# Reading a minibinder's interface with dihydroneopterin aldolase

The starting design was a helical minibinder of 94 residues, modelled with its first and third helices lying against 7,8-dihydroneopterin aldolase from Brevundimonas. Every structure and every shift in binding described here was computed, and none was measured.

Target sequence: MRFERLDVFVRGLEVEAGIGVYDHEQGRLQRLVIDVTLALEPRPIEKLGDTINYETVAEAAHAIAAEGHVGLVETFAERLARACLEDGRVRRATVRIEKPGALNAVAAPGCEIVLAR

Starting binder: SELRGFLERHLARAQALLAKFQRQVAQARAAGDPEALADFQELEGMMKDLIGLIREAIRLVDEPEPDPEAIRQAQKRIGRAAQEIFRKRRAVQQ

Backbone model:
Amino acid sequence: MRFERLDVFVRGLEVEAGIGVYDHEQGRLQRLVIDVTLALEPRPIEKLGDTINYETVAEAAHAIAAEGHVGLVETFAERLARACLEDGRVRRATVRIEKPGALNAVAAPGCEIVLAR
Amino acid sequence: SELRGFLERHLARAQALLAKFQRQVAQARAAGDPEALADFQELEGMMKDLIGLIREAIRLVDEPEPDPEAIRQAQKRIGRAAQEIFRKRRAVQQ
């Protein structure tokens, strides 16, 4: 018996950020809804150090937002995925970001990026 | 302003995390664990520095004629400090 897959995730992380390239977006904050899935090395989790602290995913997202305006939501997603991959236990980071209310008649435009070692 | 509200919410989160690190310092001290004590004392200090940077940014926003460039630079310092705390916190957990 061996583990075939071990993913950990955060869903529905809400972050306020300056985001967007259009003039009407400058100087404003938008609510982002972020889902992150981290594929770990598939192995038994026997102690706290064997898994990811979910709080640090939220902290990474807030740190990116705190740094200032980001032109593209794709850039925000890439930066978050790269921050998560700095943990050597993470093989692949999937980051999905939605901008609820940013487009008429659309619940939320957004992007999803998958970054791997 | 919208930015001022954002900074106040960040300040509140930073204060909560500082309190958590202060409890971890106390726990490491009680356990006689000098490596954990040193790590959490470093995180506590980094958090105090971050809180200072956020408060400075709020002061800049509250000036009668706010300087946009000074505010932009203050936000960059906040972001860099927050990233270093994230990295140290991850290293301590490993």

On the binder's first helix, Phe6 rested against target Glu16, Leu29, Ala65 and Ala66, while Arg9 formed a salt bridge with that same glutamate. The third helix crossed a surface of small side chains bordered by acidic ones. There, binder Phe86 covered target Thr56, Ala60 and Ala83, and binder Arg87, Arg89 and Arg90 paired with target glutamates. Each design below was built on the best one so far, the incumbent, and compared with it.

## 1. Arginine 87 to serine, arginine 90 to lysine

With these changes in the third helix, predicted binding appeared greatly diminished. Both arginines had formed salt bridges with target Glu86, and binder Arg90 had also leaned against target Asp87. The variant could not be placed reliably on the target. Lysine keeps a positive charge, whereas serine gives up both charge and reach, so lost charge pairing was a plausible cause, though the two changes were not tested separately.

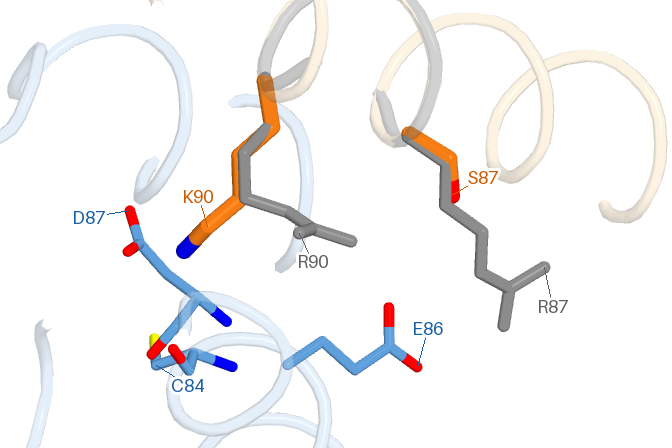
Arginine 87 to serine and arginine 90 to lysine, laid onto the earlier pose near target Glu86 and Asp87, with old side chains gray, new ones orange and target residues blue. Only one of the repeated predictions is pictured each time, with dashes for its possible hydrogen bonds; a bond that most other predictions lack is treated as absent in the text.

## 2. Arginine 13 to leucine, glycine 79 to isoleucine

Consider next a change on each contacting helix. The pair badly hurt predicted binding. Binder Arg13 had rested on target His62, while binder Gly79 had grazed target Ala63, Ala66 and Glu67. No dependable bound arrangement emerged. Isoleucine may have crowded a spot where glycine allowed a close approach, but losing the arginine could also have mattered.

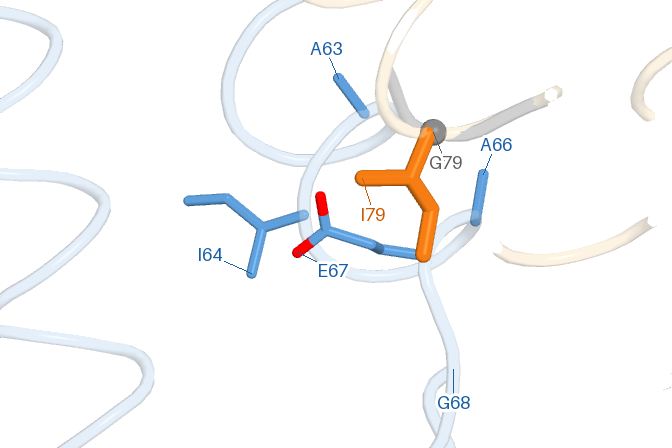
Glycine 79 to isoleucine, overlaid on the earlier pose beside target Ala63, Ala66 and Glu67.

## 3. Arginine 87 to tyrosine

This variant was predicted to bind far less strongly than the incumbent, and its position on the target was uncertain. A neutral aromatic ring cannot reproduce the salt bridge from binder Arg87 to target Glu86. Because the change came alone, it gave more direct evidence than design 1 that this arginine mattered.

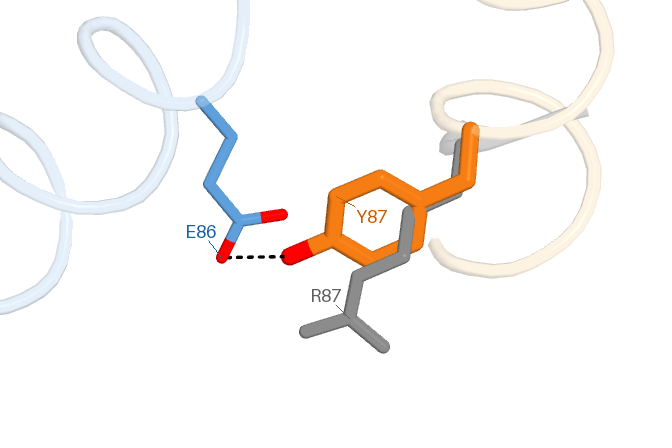
Arginine 87 to tyrosine, shown with target Glu86.

## 4. Arginine 13 to histidine, glutamine 83 to histidine

Introducing these two histidines sharply lowered computed binding. Binder Arg13 had lain against target His62, and binder Gln83 had hydrogen bonded to target Glu67. Histidine's rigid, mostly neutral ring may have fitted either site poorly, but with no trustworthy model of the complex, the cause stayed open. The starting design remained the incumbent.

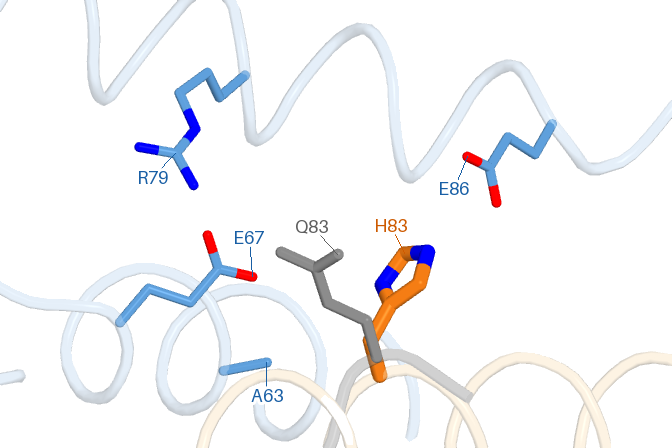
Glutamine 83 to histidine among target Ala63, Glu67, Arg79 and Glu86.

## 5. Glutamine 83 to methionine

In the presence of methionine at position 83, predicted binding appeared greatly enhanced, and this design became the incumbent. The hydrogen bond to target Glu67 gave way to nonpolar contact with target Ala63. On the first helix, binder His10 also settled against target Ala66.

A surface hydrogen bond often earns little, because water can satisfy both partners. Covering an alanine with a flexible, hydrophobic side chain was probably the better use of this position.

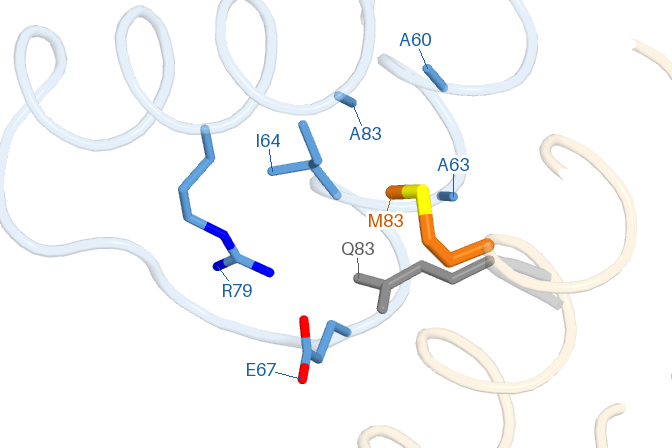
Glutamine 83 to methionine, with target Ala60, Ala63, Ile64, Glu67 and Ala83.

## 6. Arginine 80 to tyrosine, alanine 82 to tyrosine

Next came two tyrosines on the third helix. They made no real difference to predicted binding and were not kept. Binder Tyr80 only brushed target Glu67, as the arginine had. Binder Tyr82 retained the alanine's contact with target Ala63 and extended to target Ala66. There was apparently room for a ring, but the wider contact brought no net benefit in this pair.

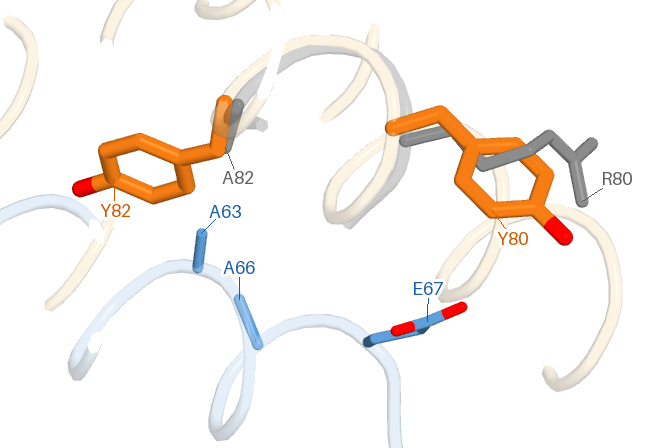
Arginine 80 and alanine 82, each changed to tyrosine, near target Ala63, Ala66 and Glu67.

## 7. Arginine 90 to methionine

The methionine variant was modelled as binding about as strongly as the incumbent, which stayed in place. Binder Met90 still lay against target Glu86 and Asp87, now without a salt bridge, and binder Arg87 gained close contact with that glutamate. Elsewhere, binder Glu2, His10 and Met83 lost touch with target Arg28, Ala66 and Ala63, respectively. The positive charge at position 90 seemed dispensable.

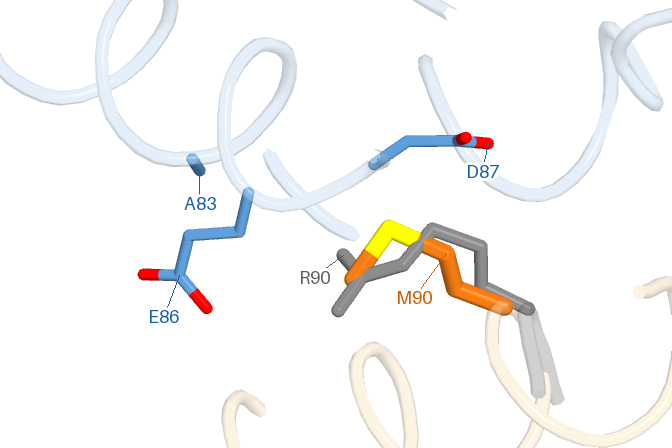
Arginine 90 to methionine beside target Ala83, Glu86 and Asp87.

## 8. Lysine 76 to histidine

Introducing histidine here left predicted binding essentially intact, and the change was not carried forward. The ring rested against target Glu67, which the lysine had hardly reached, while binder His10 lost its contact with target Ala66. These shifts may have cancelled, or both may have been minor.

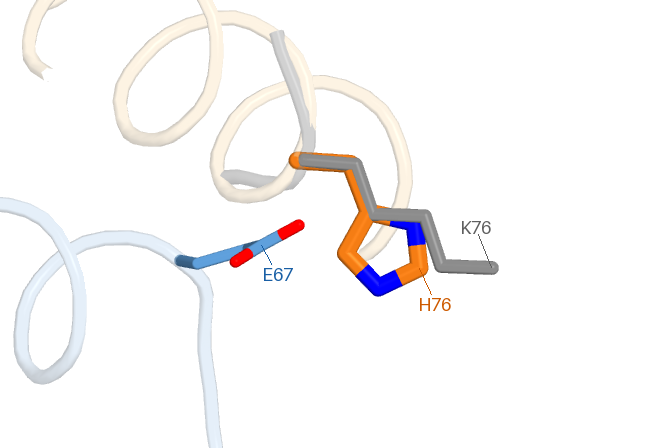
Lysine 76 to histidine next to target Glu67.

## 9. Lysine 20 to glycine, arginine 80 to glutamate

With both changes present, computed binding appeared unaffected, so the incumbent stood. Position 20, on the first helix, lost its salt bridge to target Glu55. Binder Glu80 put a negative charge near target Glu67, and binder Met83 slipped off target Ala63. All of this would ordinarily look unfavorable, so the contacts did not explain the tie. Water may have screened the charges at these sites.

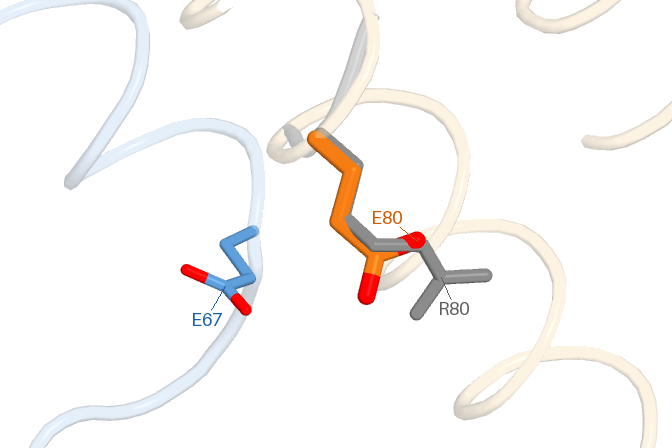
Arginine 80 to glutamate, shown with target Glu67.

## 10. Glutamine 75 to isoleucine

Take isoleucine at position 75 of the third helix. It hurt predicted binding severely, leaving no convincing placement on the target. The glutamine had made only glancing contact with target Ala66, Glu67 and Gly68, where a helix runs into a loop, which hardly accounted for so large a loss. Perhaps a branched, nonpolar side chain was a poor neighbor for the backbone polar groups at that helix end.

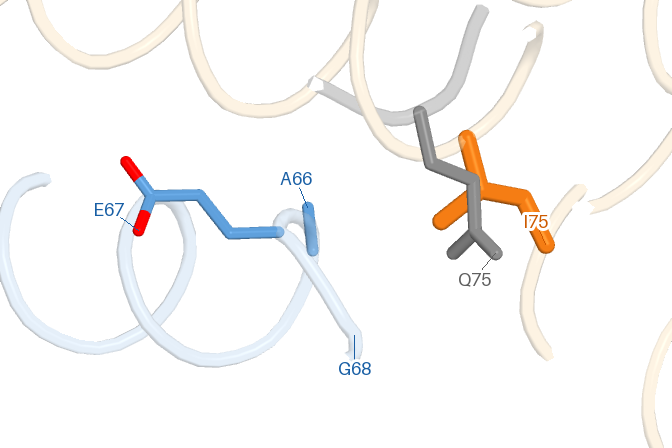
Glutamine 75 to isoleucine near target Ala66, Glu67 and Gly68.

## 11. Arginine 90 to valine

The valine variant was predicted to bind more strongly than the incumbent and replaced it. Binder Val90 kept contact with target Asp87 but no longer reached target Glu86, against which binder Arg87 now nestled.

Methionine had also removed the charge and produced that Arg87 contact, yet had only tied. The advantage therefore probably lay in valine's compact shape, which has less flexibility to lose on binding.

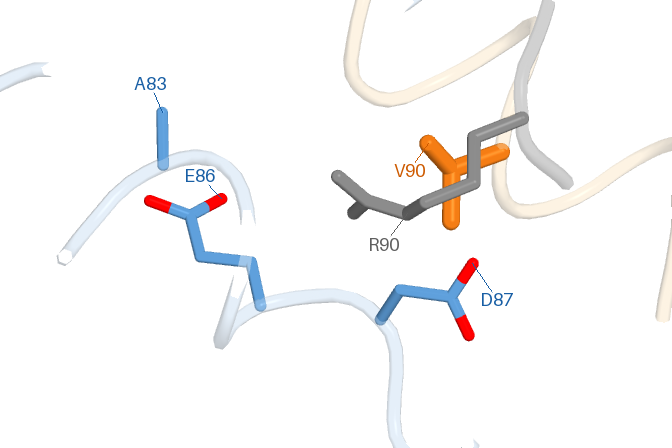
Arginine 90 to valine beside target Ala83, Glu86 and Asp87.

## 12. Phenylalanine 6 to isoleucine, phenylalanine 86 to methionine

Replacing both aromatic rings lowered predicted binding steeply, and the complex could not be modelled with confidence. Binder Phe6 had spanned target Glu16, Leu29, Ala65 and Ala66, linking a strand, a loop and a helix. Binder Phe86 had covered target Thr56, Ala60 and Ala83. Isoleucine may have been too short for the first patch, but this design could not divide the blame.

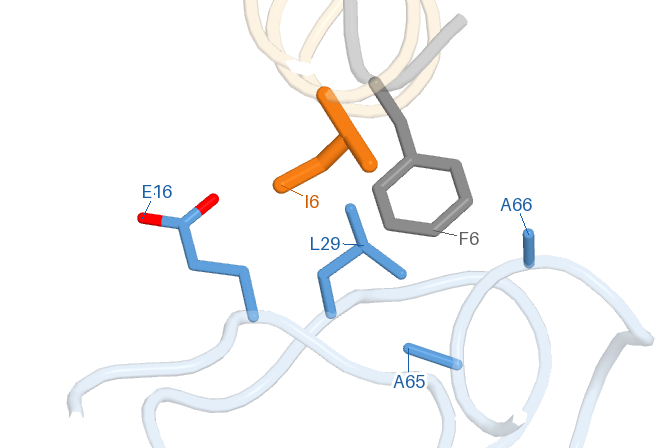
Phenylalanine 6 to isoleucine among target Glu16, Leu29, Ala65 and Ala66.

## 13. Lysine 76 to arginine

With arginine at position 76, modelled binding appeared much the same, and the lysine stayed. Both side chains merely skimmed target Glu67. Together with the earlier histidine, this suggested a tolerant position at the rim of the interface.

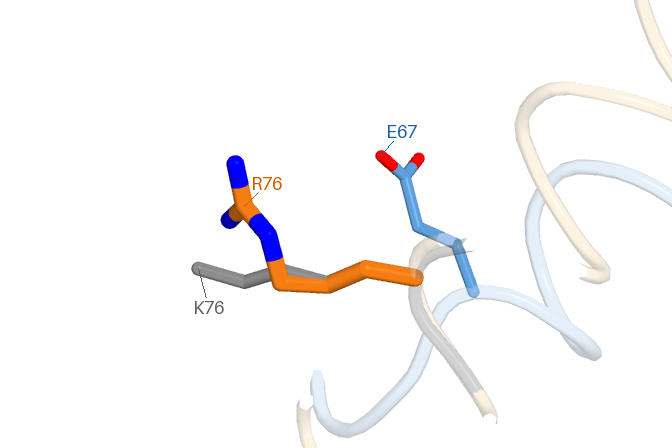
Lysine 76 to arginine next to target Glu67.

## 14. Arginine 55 to glutamate, phenylalanine 86 to valine

Now for a charge reversal on the second helix and a smaller side chain on the third. Together they helped predicted binding, and both entered the incumbent. Binder position 55 had no lasting contact with the target before or after. Binder Val86 kept the ring's contact with target Ala60, gave up target Thr56 and Ala83, and picked up target Glu59.

Its neighbors adjusted too. Binder Met83 reached target Ala60 and binder Val90 reached target Thr56, while binder Arg87 sat less snugly against target Glu86 but kept its salt bridge. Removing the ring may have let the helix fit this surface more evenly, although an indirect contribution from binder Glu55 could not be excluded.

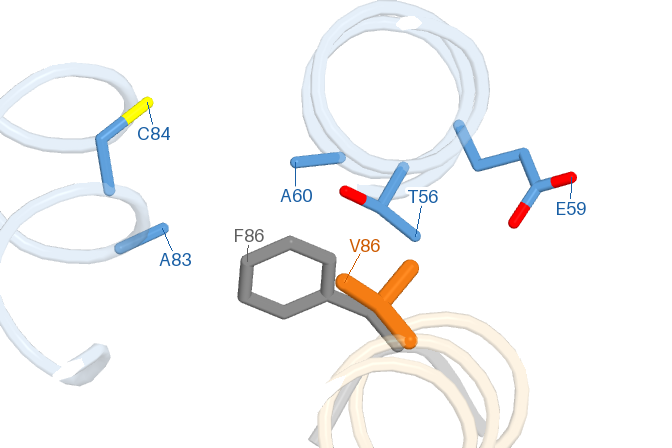
Phenylalanine 86 to valine, with target Thr56, Glu59, Ala60 and Ala83.

## 15. Histidine 10 to methionine

This variant was expected to bind about as strongly as the incumbent and was not adopted. Binder His10 had touched target His62 and Ala66, whereas methionine touched only the alanine. Binder Glu2 drew away from target Leu29, binder Arg89 left target Thr56, and binder Gln75 lost a hydrogen bond it had acquired to the backbone of target Ala66. Those contacts were apparently modest in value, or were offset by the more hydrophobic side chain.

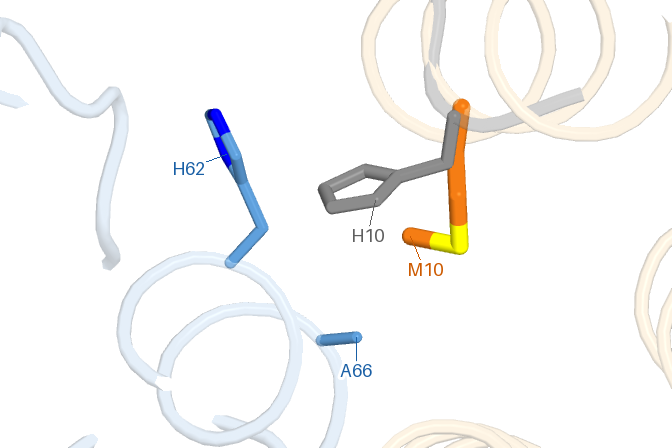
Histidine 10 to methionine near target His62 and Ala66.

## 16. Glutamate 2 to methionine, histidine 10 to threonine

Introducing this pair on the first helix left predicted binding about where it was, and neither change was kept. Binder Met2 lay along target Arg28 and Leu29, as the glutamate had. The shorter Thr10 made no persistent contact with the target, and binder Gln75 again lost its backbone hydrogen bond. Neither changed position seemed to demand a particular side chain.

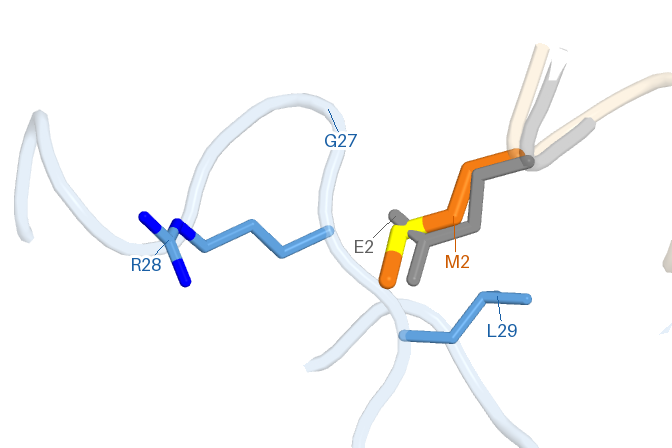
Glutamate 2 to methionine beside target Gly27, Arg28 and Leu29.

## The final design and what the target wants

Design 14 was the best overall, with far stronger predicted binding than the start. It carried arginine 55 to glutamate, glutamine 83 to methionine, phenylalanine 86 to valine and arginine 90 to valine.

Final binder: SELRGFLERHLARAQALLAKFQRQVAQARAAGDPEALADFQELEGMMKDLIGLIEEAIRLVDEPEPDPEAIRQAQKRIGRAAMEIVRKRVAVQQ

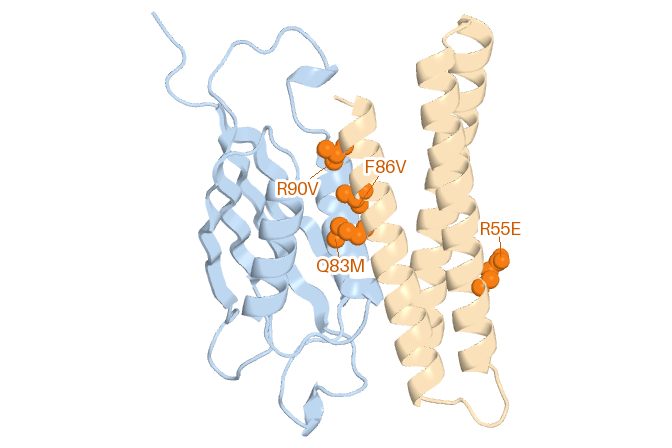
The whole final complex, with the target pale blue, the binder pale orange and the side chains that differ from the start as orange spheres.

The predictions favored a nonpolar stripe of modest bulk along the binder's third helix. Position 83 suited a flexible methionine, which ended up against target Ala60, Ala63, Ile64 and Ala83. Compact valine suited position 90 and probably position 86, where it was tested only alongside another change.

Beside that stripe, they favored arginine at binder position 87, paired with target Glu86. Binder Phe6 looked like the first helix's anchor, an inference from a paired change. Binder Arg9 and Arg89 supplied further salt bridges, and binder Gln93 and Gln94 supplied hydrogen bonds, but these were never varied. Binder positions 2, 10, 20, 76, 80 and 82 accepted the replacements tried without a clear gain.

The clearest things to avoid, by these predictions, were tyrosine in place of binder Arg87 and isoleucine in place of binder Gln75. Paired changes also argued for caution about shrinking binder Phe6, replacing binder Arg13 or adding bulk at binder Gly79.